Client: How does a nanobody grip a site that mixes charged side chains, exposed phenylalanines and backbone groups available for hydrogen bonding? My target is the Death-on-curing protein from Alphaproteobacteria.

Target sequence: MDEPAIQGRPYVNPPLQAVLDLHGELLAEHGGAPGIRDPGALEASLARPYQLIAYGDERLTIFDLGAAVCASVCRNHPFVDGNKRAAFVALGLVLGLNGFELDAAEREAADIILAFAAGTLTEEALRDWVANHAFDIG

Starting nanobody: EVQLVESGGGVVQPGGSLRLSCAASGFTFSDYQMYWYRQAAGIERELIATITPRGRTRYVDSVKGRFTISRDNSENTMYLQMNSLRAEDTGLYYCARRNFSRDLDFYWGQGTLVTVSS

Modelled complex:
Amino acid sequence: MDEPAIQGRPYVNPPLQAVLDLHGELLAEHGGAPGIRDPGALEASLARPYQLIAYGDERLTIFDLGAAVCASVCRNHPFVDGNKRAAFVALGLVLGLNGFELDAAEREAADIILAFAAGTLTEEALRDWVANHAFDIG
Amino acid sequence: EVQLVESGGGVVQPGGSLRLSCAASGFTFSDYQMYWYRQAAGIERELIATITPRGRTRYVDSVKGRFTISRDNSENTMYLQMNSLRAEDTGLYYCARRNFSRDLDFYWGQGTLVTVSS
Repeated sequence: MDEPAIQGRPYVNPPLQAVLDLHGELLAEHGGAPGIRDPGALEASLARPYQLIAYGDERLTIFDLGAAVCASVCRNHPFVDGNKRAAFVALGLVLGLNGFELDAAEREAADIILAFAAGTLTEEALRDWVANHAFDIG
Repeated sequence: EVQLVESGGGVVQPGGSLRLSCAASGFTFSDYQMYWYRQAAGIERELIATITPRGRTRYVDSVKGRFTISRDNSENTMYLQMNSLRAEDTGLYYCARRNFSRDLDFYWGQGTLVTVSS
């Protein structure tokens, strides 16, 4: 199995357990019913970057991968509660593990994810927003 | 239609200061992360600083503590305050904004020349 890469750098995907742990922390902080409604949907959502790398063109960026994971979690609702927050966490993990930091007000991030979930924002527009709020950590 | 126009470049002695401006038009300036790049003769453009819509900033190590990026969203203008200038700061300074169509490349200004005479 070839090591996945993007823009000439090895790609590091969020571990499933990291997403589960952070989702649990979000529920403890913000409330909501615990549990995974659809574990296969969660695994499929986290596998999206590998699919895109396998079939994507050379213009594929980390921002495409982050937006795709965020969008997939939003669409597939793998958790009982906290799916939008979990989508944001997964986005942050894709960026953070791969050399970027997302810098946006919590309210602004929530509004963008809500707009995507409501169908008023495309996945490409979500990617653009991600790219417009990311720092290269160096 | 996106236009970025740099100004404020000039000739200064080492240790001197300059303030660059980037006037933006053709887009909602306050919505975009903005960048300063520079290019010395015969070298690829290099990122030096960036500022998000919210005003959070990042710098490459070679300019930290000497350069300050800022923005005035009401004037559609970004600034670069350059202090303690060194000969190696000589080059063309460009402001940039991401092009969000298909490529995530940049719109560039024409550049403003900064010369630090040794």

Consultant: It has to cover nonpolar surface while finding partners for the polar groups it buries. Every structure and binding outcome here is a prediction, with no measurement behind it. Numbering runs sequentially along each chain, without an antibody scheme.

Client: What does R98P do in the binder's CDR3?

Consultant: Predicted affinity falls sharply. The arginine only grazes target F63 and A131, yet with proline there is no reliable bound arrangement. Such light contacts hardly explain that, but proline may distort the base of the loop.

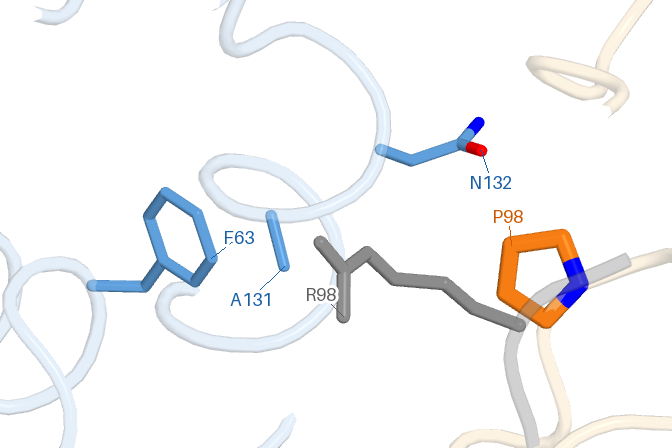
R98P, with the old side chain in gray, the new one in orange and target F63, A131 and N132 in blue. The close-ups each come from a single predicted structure, whose polar contacts are dashed; the text counts only contacts that most of the models share.

Client: And R58K/R98D/D103G on the starting design?

Consultant: It is far inferior by the score. Originally, binder R58 forms a salt bridge with target E101 and rests on F135, while binder D103 pairs with target R59. The variant cannot be placed with confidence, and no single mutation can take the blame.

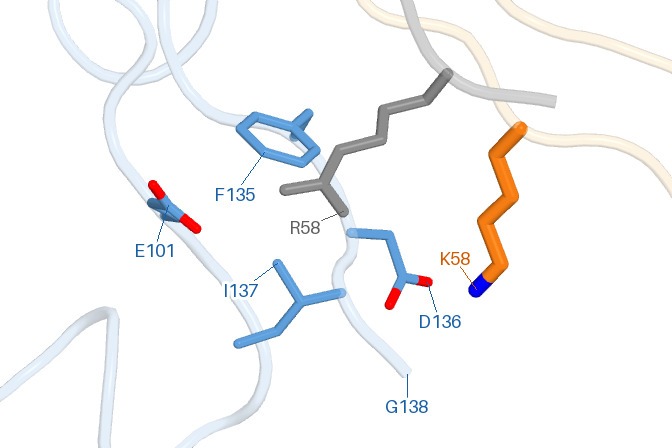
R58K beside target E101, F135 and D136.

Client: What about R58I/R102D?

Consultant: Computed binding goes down steeply, so the start remains the incumbent. Isoleucine cannot keep the salt bridge to target E101, while aspartate would seem to relieve the repulsion between binder R102 and target R59. With no dependable complex, neither effect can be confirmed.

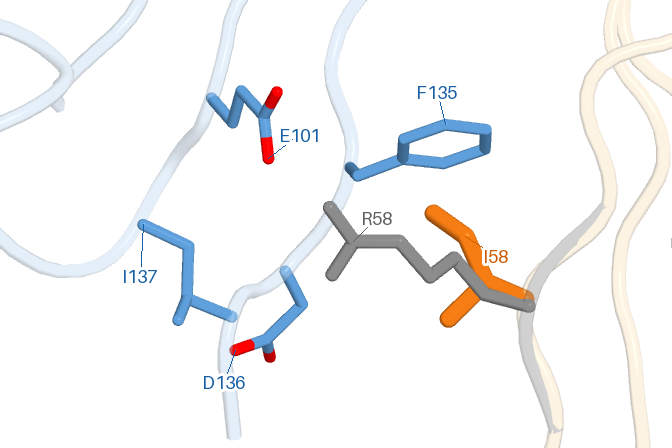
R58I laid onto the earlier design's pose, near target E101 and F135.

Client: Suppose the pair is Y35L/R58I.

Consultant: Predicted affinity rises greatly, and this becomes the incumbent. In CDR2, I58 keeps the contact with target F135 without the bridge to E101. In CDR1, Y35 brushes target A131, whereas leucine has no steady partner. Binder T50 and T52 also leave F135, and R56 loses its bridge to target D103. These losses do not explain the gain; perhaps the smaller residue at 35 lets the loops settle differently.

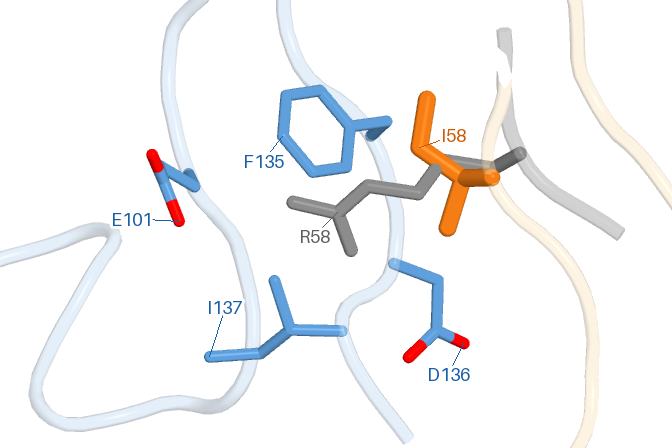
R58I with target E101, F135, D136 and I137.

Client: From there, how does L35Y/I58K/R98P fare?

Consultant: It is expected to hurt badly. In the incumbent, I58 lies against target F135 and R98 against target F63; the variant has no trustworthy placement. That fits the earlier result for proline at 98, though the other mutations may contribute.

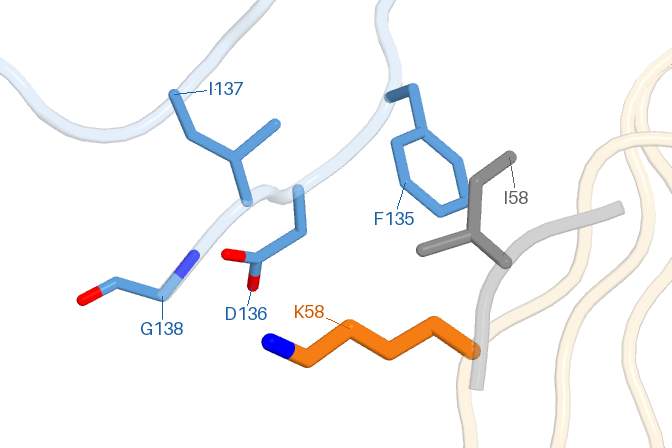
I58K near target F135, D136 and I137.

Client: What does R56L do alone?

Consultant: Computed binding goes far down, and the incumbent stays. Leucine still touches target D103 and F135, and binder Q33 gains a hydrogen bond to the backbone of target N132. However, the salt bridge to target E101 disappears, which may be costly in this particular background.

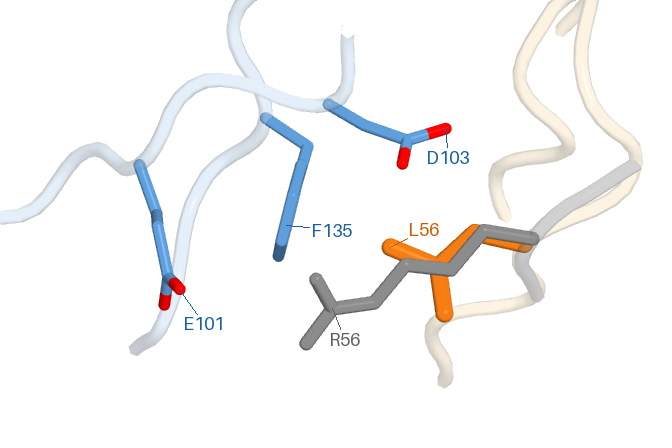
R56L among target E101, D103 and F135.

Client: And I58P?

Consultant: It is predicted to be helpful and is carried forward. Proline lies against target F135, as isoleucine does. Over in CDR3, R102 gains a backbone hydrogen bond to target R127, while binder F100 loses contact with target A131. The proline ring may steady the backbone while still offering the phenylalanine a nonpolar surface.

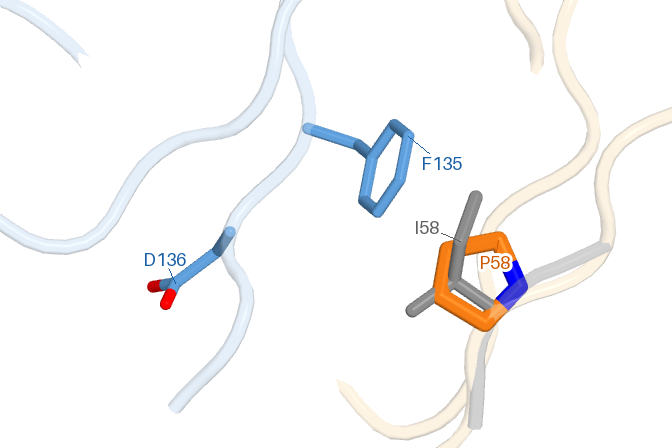
I58P next to target F135 and D136.

Client: What happens with P53V/R56L/D103G in the binder?

Consultant: That design is superior by the score and becomes the incumbent. V53, like proline, only skims target N132 and H133. L56 retains contact with target D103 and F135 but gives up E101, and G103 gives up the bridge to target R59. Binder S101 and R102 lose their backbone bonds to target R127.

In exchange, binder Q33 settles against target N132, framework L47 meets target D136, and R54 bonds to the backbone of target A104. So a mutation that is predicted to be harmful alone can belong to a better combination, although the credit cannot be divided.

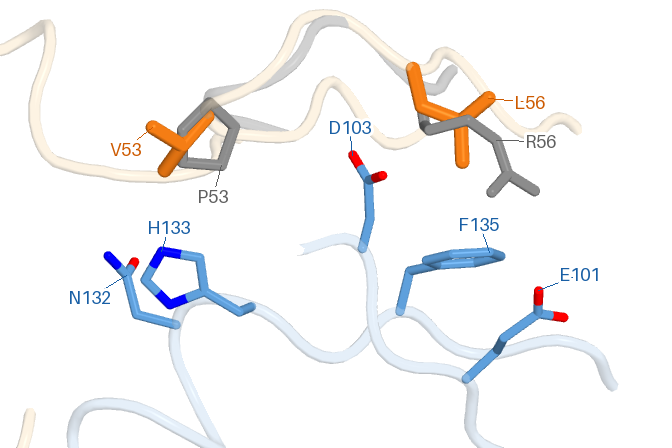
R56L and P53V with target E101, D103, N132, H133 and F135.

Client: What does L56Y change?

Consultant: Predicted affinity holds about level, so leucine stays. Tyrosine keeps the contact with target F135 but not target D103. An aromatic ring apparently offers no net advantage here.

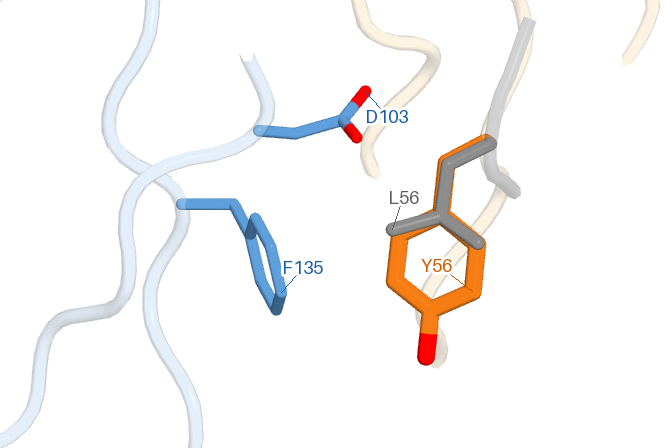
L56Y beside target D103 and F135.

Client: How about D31F/L56D?

Consultant: The pair is predicted to be very harmful, leaving the bound geometry uncertain. In the incumbent, D31 bonds through its backbone to target N132, and L56 lies against target D103 and F135. Aspartate at 56 would put two negative charges close together, a plausible penalty, but the bulky phenylalanine at 31 could matter too.

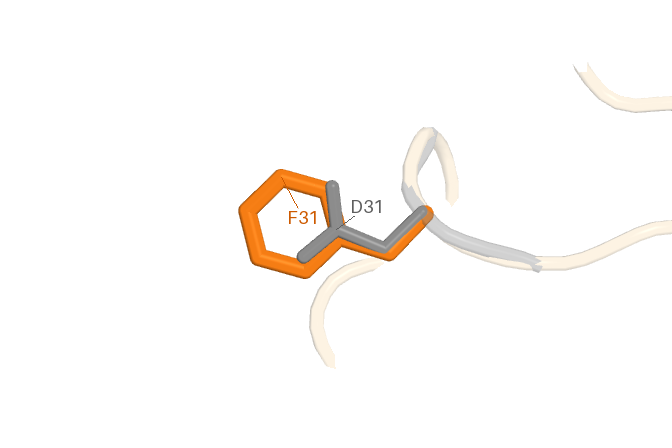
D31F, with the variant laid onto the earlier design's pose.

Client: And V53P/S101L?

Consultant: It is much inferior by the score. Position 53 remains at the fringe of target N132 and H133, L101 loses serine's faint touch on target R127, and binder Q33 no longer nestles against N132. These modest changes do not fully explain so large a drop; altered loop shape is a possibility.

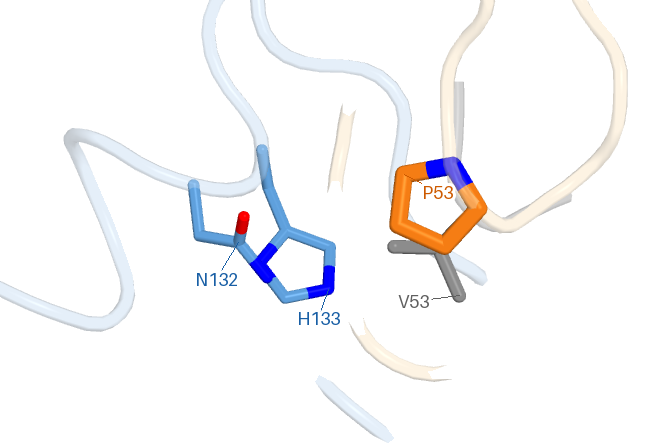
V53P near target N132 and H133.

Client: What comes of Q33N/R54H/F100L in the binder?

Consultant: Predicted affinity falls a long way, with no convincing complex. In the incumbent, Q33 bonds to target N132 and A134, R54 pairs with target D103 and bonds to A104, and binder F100 covers target D128, A131 and N132 on a helix. Each replacement is shorter or smaller, so lost reach is a reasonable inference, though their effects are not separated.

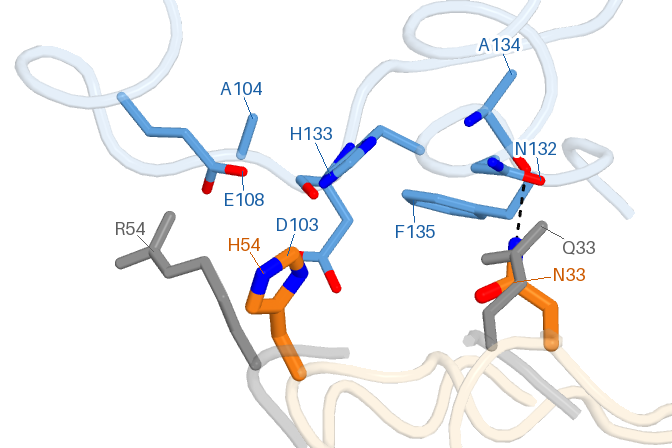
R54H and Q33N with target D103, A104, N132 and A134.

Client: What about Q33V by itself?

Consultant: Computed binding goes down heavily, and again no placement is reliable. Glutamine rests on target N132, bonds to it through the binder backbone, and extends its amide to the backbone of target A134. Valine lacks both the length and the amide, which probably explains the loss.

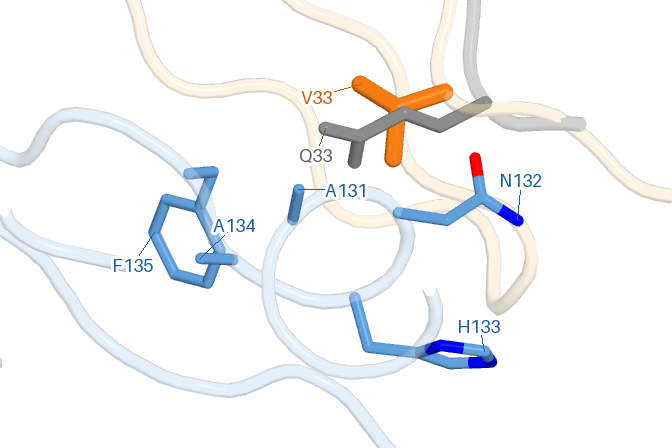
Q33V among target A131, N132, H133 and A134.

Client: How does R102N compare with the incumbent?

Consultant: It is predicted to be harmless but no better, so it is not kept. Arginine leans on target R59, while asparagine has no lasting contact. Touching a like charge may be worth little to begin with.

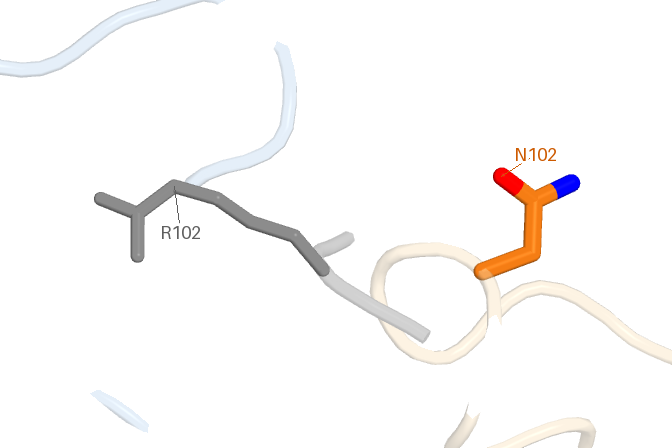
R102N, with the old binder laid onto the new pose.

Client: And reversing the charge with R102D?

Consultant: Computed binding is essentially unchanged, and arginine stays. Aspartate does form a salt bridge with target R59, but the cost of drawing both charges away from water may cancel the attraction.

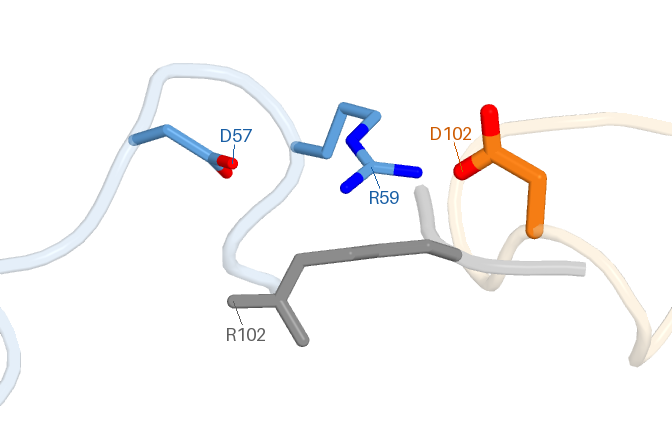
R102D near target D57 and R59.

Client: Which design is best overall?

Consultant: The one carrying Y35L/P53V/R56L/R58P/D103G. It is far superior to the start by the score, and its interface is predicted with confidence.

Final sequence: EVQLVESGGGVVQPGGSLRLSCAASGFTFSDYQMLWYRQAAGIERELIATITVRGLTPYVDSVKGRFTISRDNSENTMYLQMNSLRAEDTGLYYCARRNFSRGLDFYWGQGTLVTVSS

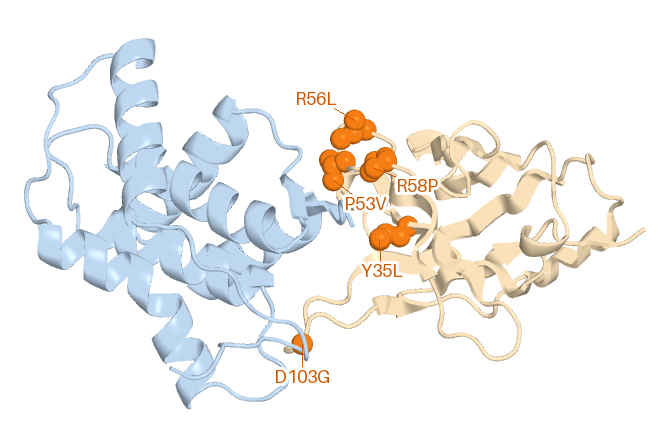
The whole final complex, with the target in pale blue, the binder in pale orange and side chains that differ from the start as orange spheres.

Client: So what does this target want from a binder?

Consultant: The predictions favor glutamine at binder position 33, reaching target N132 and the A134 backbone, and arginine at 98, against target F63 and A131. Single mutations support both. The best design also sets a long positive side chain, R54, against target D103, and hydrophobic binder F100 and L104 against the helix around target A131, though none of these is tested alone.

Around target F135, the favored surface is nonpolar: proline at 58, and leucine or tyrosine at 56. Removing arginine from 56 is supported only in the background containing V53, P58 and G103, and L35 earns its place only as part of a pair. Position 102 accepts positive, neutral or negative side chains.

The predictions argue against proline at 98 and valine at 33, and, less directly, against aspartate at 56 or 98 or shrinking 33, 54 and 100 together. They also caution against judging by salt bridges alone, since the best design gives up several and adding one at 102 brings no predicted gain.